Scientist: The target is a Sphingobium protein of the GCN5-related N-acetyltransferase family. Our nanobody's site spans helices, a strand and the loop near the C-terminus.

Target: MDELQNVRDNEGEGRYELEGEGGTAIATYDRRDGALVFTHTQVPKALEGQGIASRLIAGALADVREKGLKVVPLCGFVAGYLDRHPEDQDLLALDAPG

Starting nanobody: QVQLQESGGGLVQAGGSLRLSCAASGGTSSLKVMAWFRQAPGKAREFAAGILIRYDFADYEDSVKGRFTISRDNAKNTMYLQMNSLKPEDTAVYYCAAGTELRIRALKHESYYKYWGKGTQVTVSS

Predicted complex (target, then binder):
């Protein structure tokens, strides 16, 4: 019963979603070759203070890893999560081959 | 230890372009981030642009977005700043900085950079 099991990839909208009481937290991304560019994260006010942003990003990164993708963290929530979780920094997209 | 050498500064007319270079030498394998800071006359030194080494991530100060592009040649351990559409307000000494910790949210913070170059003057005339 993993706390990450409810994070889902809404591919049609280009976002990961985590539903809570009073709304849905979302992490929006654009697709690129082999990577997801995370551009925006929104947590409903009713869900603030519950660690829902961290759970959303943890679940999204787990899914990215399972799919063999990389991350470009343009969103401050994703960037902050990666700073606090060095074990996930291997997911950062590499710079272009020279 | 790590040594940083800036080059490419100079005098340019408004609307013109310059490309700055920062060559890193010494124990460069420990470097995780590099950045450009600038100090205009009479002002505090401020972040201009920063980049993660080996990763596809760069960040910019708002006033330079769309005009400046930071890049890196990993084989040469050299960082570049392409500065286009230059304005008199861009006149400053530009400093290369490098750090050994990968902290994406700290990229804009001067205190997280361990190594500094001596700076190169950029002067934009109207």
């Amino acid at each position: 019963m993993d706390e990450l099991q409810n994070v889902r990839d809404n591919e049609g909208e280009g976002r990961y979603e985590l539903e809570g009481e009073g709304g849905t937290a979302i992490a929006t991304y654009d697709r690129r070759d082999g990577a997801l560019v995370f551009t925006h994260t929104q947590v409903p006010k009713a869900l603030e203070g519950q660690g829902i942003a961290s759970r959303l990003i943890a679940g999204a990164l787990a899914d990215v890893r399972e799919k063999g993708l990389k991350v470009v963290p343009l969103c401050g929530f994703v960037a902050g999560y990666l700073d606090r979780h060095p074990e996930d920094q291997d997911l950062l997209a590499l710079d272009a081959p020279g | 230890q790590v040594q940083l050498q800036e080059s490419g500064g100079g005098l340019v007319q408004a609307g013109g372009s310059l490309r700055l270079s920062c060559a890193a030498s010494g124990g460069t394998s420990s470097l995780k981030v590099m950045a450009w800071f600038r100090q205009a006359p009479g002002k505090a030194r401020e972040f201009a642009a920063g980049i993660l080494i080996r990763y596809d991530f760069a960040d910019y100060e708002d006033s330079v977005k769309g005009r400046f592009t930071i890049s890196r040649d990993n084989a040469k351990n050299t960082m570049y700043l392409q500065m286009n559409s230059l304005k008199p307000e861009d006149t400053a000494v530009y400093y290369c900085a490098a750090g050994t910790e990968l902290r994406i949210r700290a990229l804009k913070h001067e205190s997280y950079y361990k190594y500094w170059g001596k700076g190169t003057q950029v002067t934009v005339s109207s």

Colleague: Every structure here is a modeled complex, and every binding outcome a prediction rather than a measurement. Numbering runs sequentially along each chain, without an antibody scheme.

Scientist: Each mutant builds on the incumbent, the best design so far, and is compared with it. What does K108P in CDR3 do?

Colleague: Computed binding goes up, so this becomes the incumbent. Neither lysine nor proline touches the target consistently, so contacts don't explain the gain. Proline may stiffen the loop.

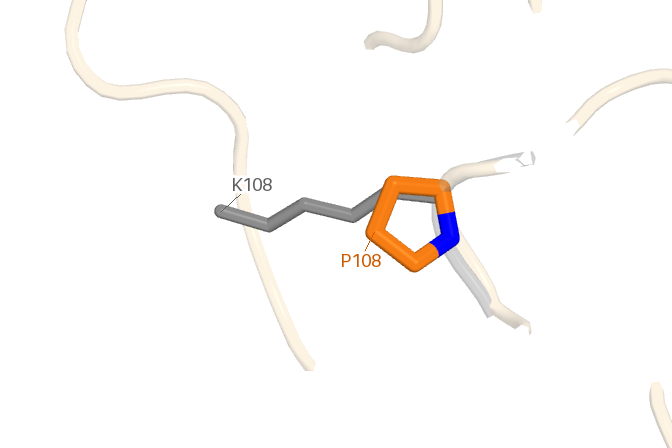
K108P, with the old side chain gray and the new orange; target residues, otherwise blue, are too distant to draw. Here and below, any dashes link polar atoms that lie close in one sampled model; the discussion ignores those that don't recur across predictions.

Scientist: And F57M in CDR2 with I104Y in CDR3?

Colleague: The pair badly underperforms in silico, with no reliable placement on the target. In the incumbent, Phe57 rests against target Pro73 and Leu74, while Ile104 meets target Ala79 and Leu82. Tyrosine may be too bulky for that helix face, but either swap could be responsible.

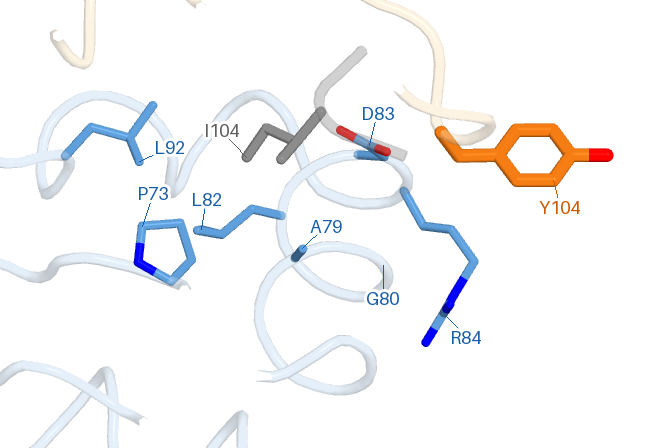
I104Y overlaid on the earlier pose, near target Ala79, Leu82 and Asp83.

Scientist: What about L102Q in CDR3?

Colleague: Computed binding drops sharply, and the binding geometry becomes uncertain. The binder's Leu102 lies against target Leu92, and a polar amide is probably a poor partner for that hydrophobic side chain.

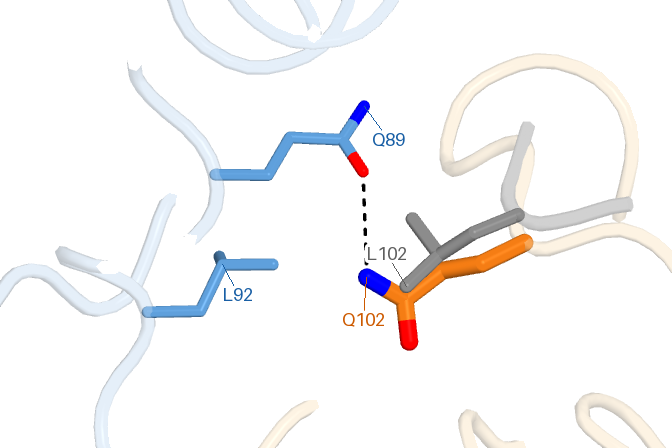
L102Q beside target Gln89 and Leu92.

Scientist: Suppose D56Y in CDR2 comes with L102P?

Colleague: That is predicted to impair binding severely, leaving no trustworthy complex. The incumbent's Asp56 forms a salt bridge with target Arg32 and a backbone hydrogen bond with target Ala93. Tyrosine removes the charge, while proline could distort CDR3. Given L102Q, I suspect the lost leucine.

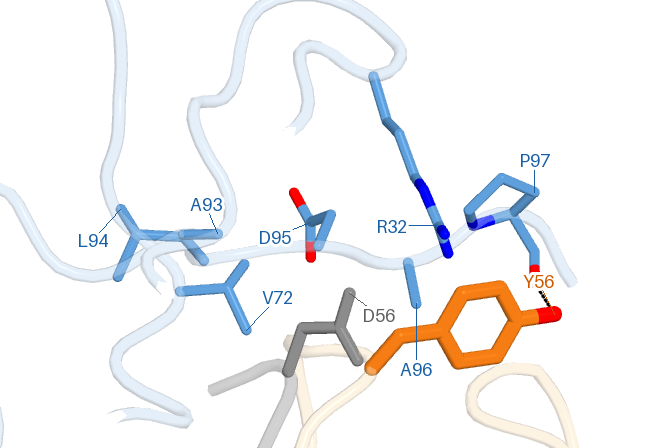
D56Y among target Arg32, Val72 and Ala93 through Pro97.

Scientist: How do R54I and Y55D fare in CDR2?

Colleague: They underperform by a wide margin in silico, and the model cannot settle on an arrangement. The binder's Arg54 bonds to target Asp95 backbone to backbone, which needn't require arginine. Its Tyr55 covers target Leu92 and Leu94, so a charge beside those leucines seems the likelier problem.

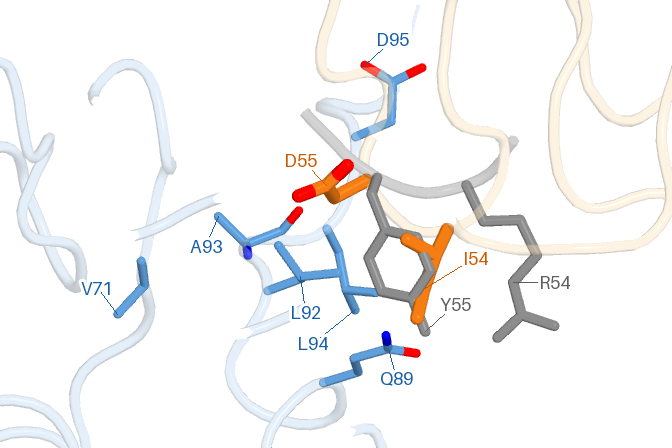
Y55D and R54I overlaid on the earlier pose, near target Leu92, Leu94 and Asp95.

Scientist: And F57R alone?

Colleague: Computed binding goes far down, with no dependable pose. A flexible, charged arginine presumably cannot replace the ring against the nonpolar surface of target Pro73 and Leu74.

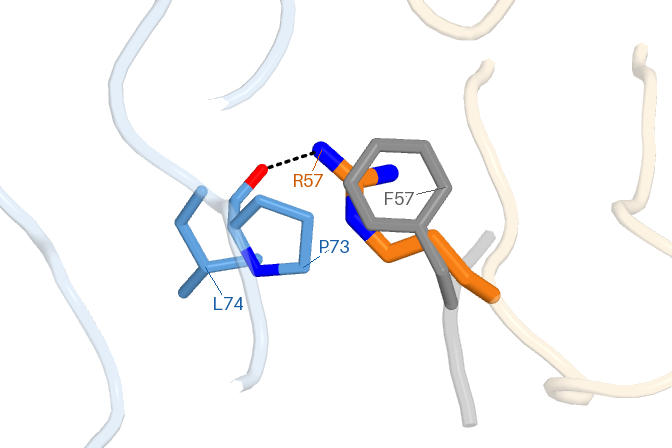
F57R beside target Pro73 and Leu74.

Scientist: What happens with Y55F, D56S and F57G, plus A106L in CDR3?

Colleague: This mutant is predicted to impair binding greatly, and its placement is unclear. Glycine leaves no side chain to cover target Pro73 and Leu74, a plausible cause. But the binder also loses Tyr55's hydroxyl and Asp56's charge, and gains bulk where Ala106 only grazes target Asp83.

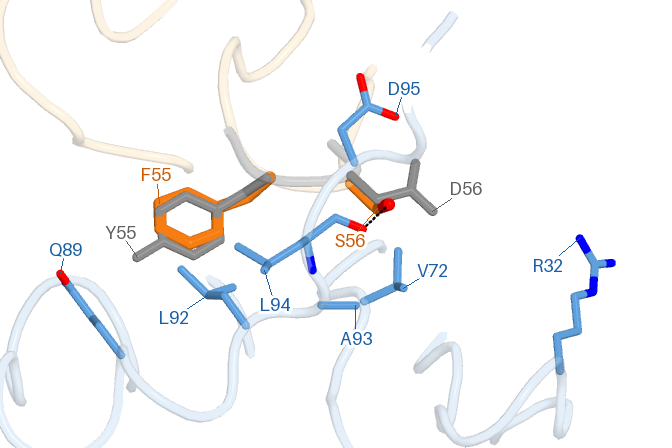
D56S and Y55F near target Arg32, Leu92, Ala93 and Leu94.

Scientist: Take R54N, D56I and F57L, with Y112F in CDR3.

Colleague: Computed binding is about level, so the incumbent stays. The binder's Asn54 keeps the backbone bond to target Asp95. Its Ile56 gives up the salt bridge, keeps the backbone bond to target Ala93, and adds contact with target Val72, Leu94 and Asp95. Its Leu57 reaches target Pro73 but not Leu74, and position 112 has no lasting contact either way. Gains and losses may cancel.

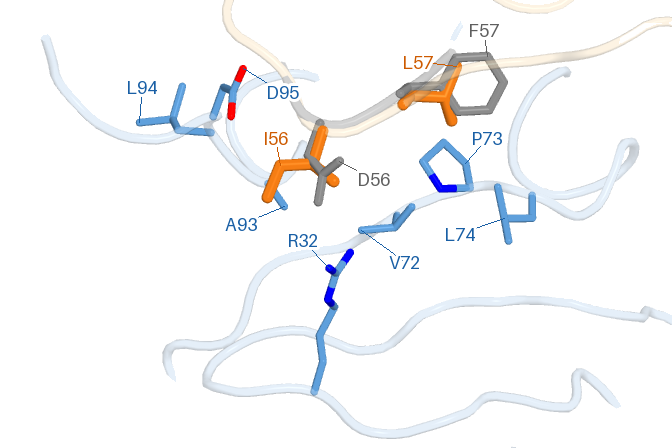
D56I and F57L near target Arg32, Val72, Pro73 and Ala93.

Scientist: What of F57V with R105N in CDR3?

Colleague: In silico it underperforms heavily, yielding no credible pose. The incumbent's Arg105 lies along target Gly76 and Ala79 and hydrogen-bonds to that glycine's backbone. Both replacements are shorter and may fall short of their partners.

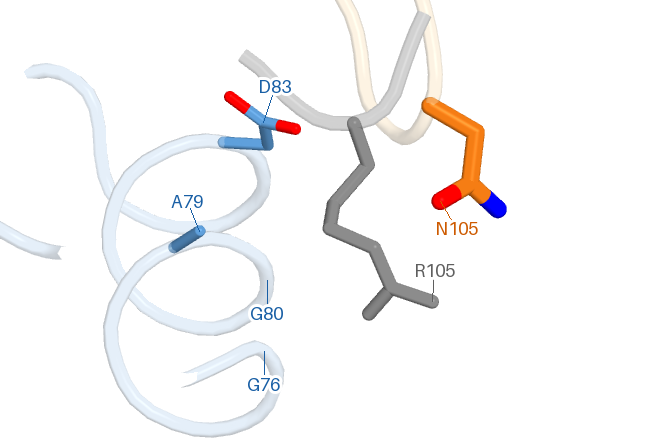
R105N overlaid on the earlier pose, near target Gly76, Ala79, Gly80 and Asp83.

Scientist: And R105L with Y112F?

Colleague: This mutant outperforms the incumbent in silico, and both swaps carry forward. The binder's Leu105 loses the bond to target Gly76 but sits on target Ala79 and Gly80, keeping its backbone bond to target Asp83. Leucine plausibly suits the flat, nonpolar patch those small residues make. The binder's Phe112 has no stable contact, so Leu105 is the likelier contributor, though it isn't isolated.

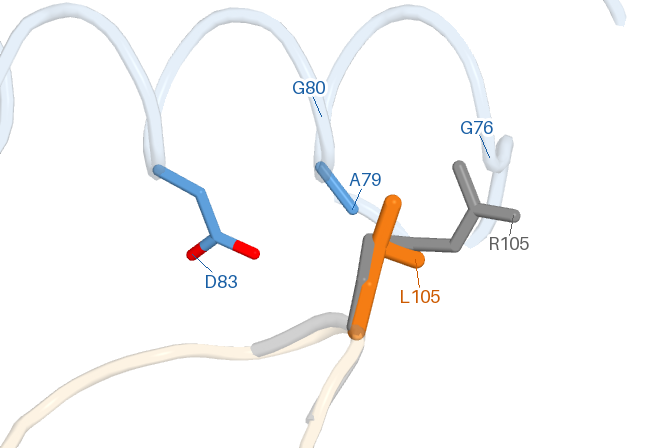
R105L beside target Gly76, Ala79, Gly80 and Asp83.

Scientist: What does D56Y do by itself?

Colleague: Computed binding hardly moves, and the swap isn't kept. Tyrosine retains the backbone bond to target Ala93 and reaches target Val72, perhaps offsetting the loss of the salt bridge and of a hydrogen bond between framework Asn74 and target Asp95. That tolerance adds to the suspicion on L102P earlier.

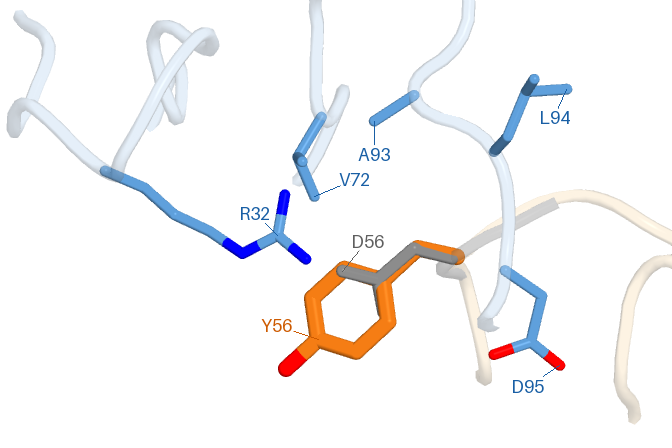
D56Y near target Arg32, Val72, Ala93 and Asp95.

Scientist: And A58T in CDR2?

Colleague: It roughly ties in silico, so the incumbent stands. Neither side chain engages the target steadily, which fits that indifference.

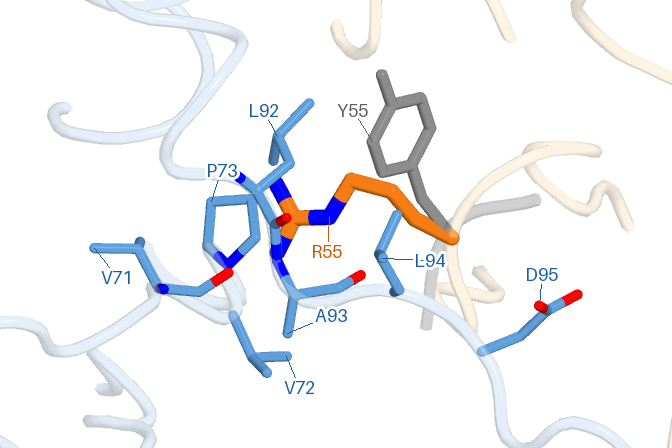
A58T, with no target residue near enough to draw.

Scientist: How about Y55R with L105E?

Colleague: Computed binding plunges, and no convincing complex emerges. Both swaps put charge on nonpolar surfaces: arginine by target Leu92 and Leu94, glutamate by target Ala79 and Gly80. Target Asp83 might also repel the glutamate.

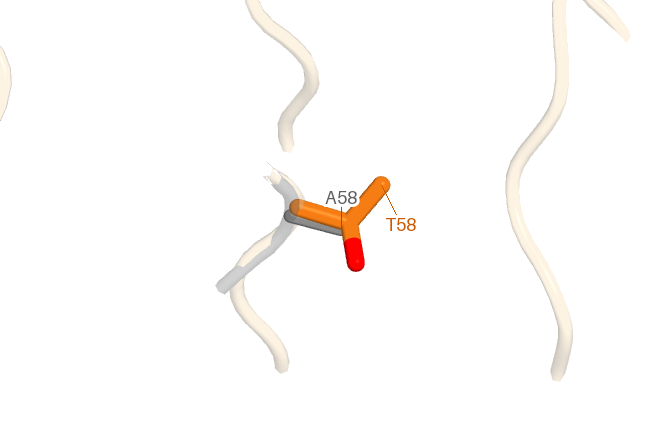
Y55R overlaid on the earlier pose, near target Leu92, Ala93 and Leu94.

Scientist: And Y55L with L105V?

Colleague: These too are predicted to impair binding severely, with the pose unresolved. Both are hydrophobic, so shape apparently matters as well. Leucine may not span the target's two leucines as a ring does, or valine may be too short to reach the helix.

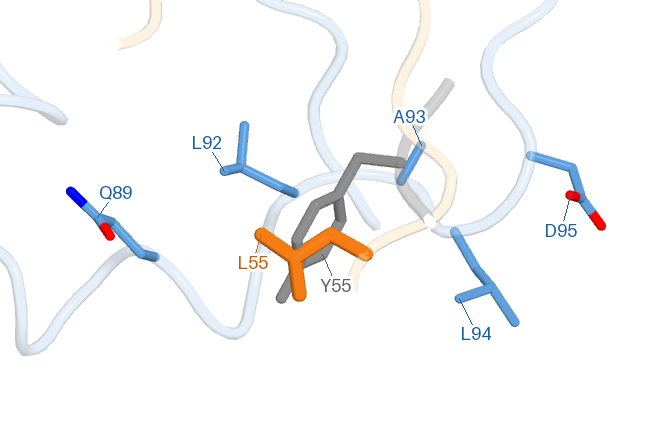
Y55L near target Gln89, Leu92 and Leu94.

Scientist: What about I53T, R54N and D56Y in CDR2, with G99N in CDR3?

Colleague: Together they are predicted to improve binding, and all join the incumbent. The binder's Tyr56 now lies against target Val72, Ala93, Asp95, Ala96 and Pro97, with its backbone bond intact but no salt bridge. Binder residues 54 and 74 lose their bonds to target Asp95, and Asn54 merely brushes target Leu94. The binder's Ile104 takes over from Leu102 on target Leu92, while positions 53 and 99 make no persistent contact before or after. Broader packing may explain the gain, but D56Y alone is neutral, so its companions seem to matter.

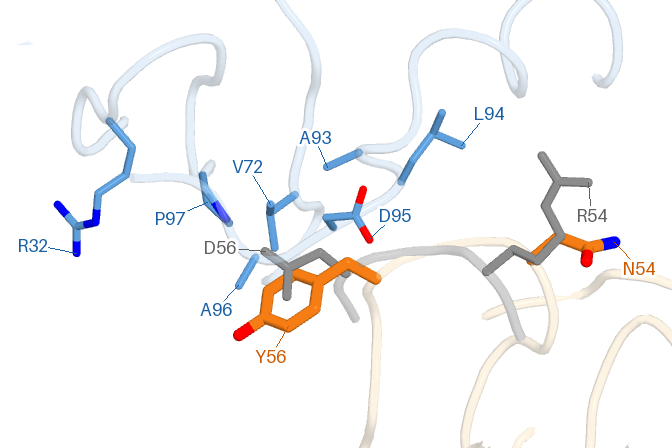
D56Y and R54N among target Arg32, Val72 and Ala93 through Pro97.

Scientist: And V33S in CDR1 and Y56I in CDR2, with E101R and P108V in CDR3?

Colleague: Computed binding goes down, so none is kept. The binder's Ile56 picks up target Leu94 but loses Ala96 and Pro97. Its Asn54 regains the backbone bond to target Asp95, its Tyr55 adds target Ala93, and its Leu102 replaces Ile104 on target Leu92. The other swapped positions have no steady contacts. Shorter reach at 56 or removal of the helpful proline could account for the decline.

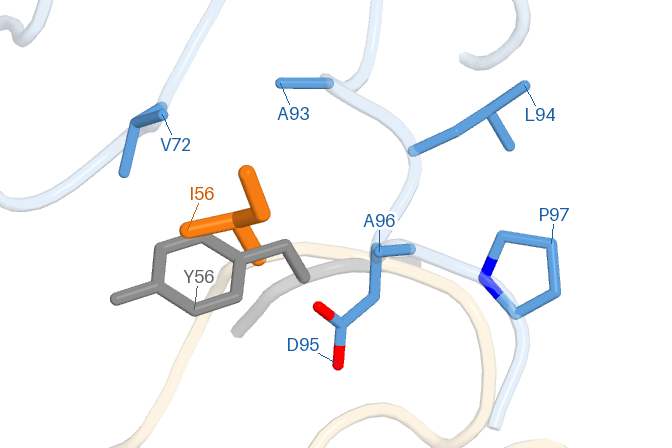
Y56I near target Val72 and Ala93 through Pro97.

Scientist: Which design comes out best overall?

Colleague: The one carrying I53T, R54N, D56Y, G99N, R105L, K108P and Y112F. It far outperforms the start in silico, with a confidently modeled interface.

Its sequence: QVQLQESGGGLVQAGGSLRLSCAASGGTSSLKVMAWFRQAPGKAREFAAGILTNYYFADYEDSVKGRFTISRDNAKNTMYLQMNSLKPEDTAVYYCAANTELRILALPHESFYKYWGKGTQVTVSS

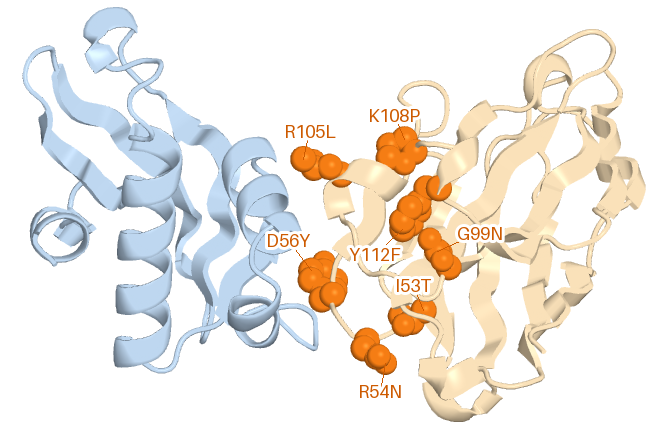
The final complex, target pale blue and binder pale orange, with side chains that differ from the start as orange spheres.

Scientist: So what does this target want from a binder?

Colleague: The predictions favor well-fitted hydrophobic side chains backed by main-chain hydrogen bonds. In CDR2 that means aromatics: Tyr55 on target Leu92 and Leu94, Tyr56 along the target's C-terminal loop and bonded to its Ala93, and Phe57 on target Pro73. The salt bridge to target Arg32 appears dispensable, and one combination tolerates isoleucine at 56 and leucine at 57.

In CDR3 they favor aliphatic Ile104 and Leu105 on the target helix around Ala79, both with backbone bonds to target Asp83, supported by Leu102 and Pro108. They argue against arginine at 57 and glutamine at 102. Less certainly, since those swaps come in groups, they disfavor replacing Tyr55, putting glycine or valine at 57, enlarging Ile104, or making 105 short or acidic.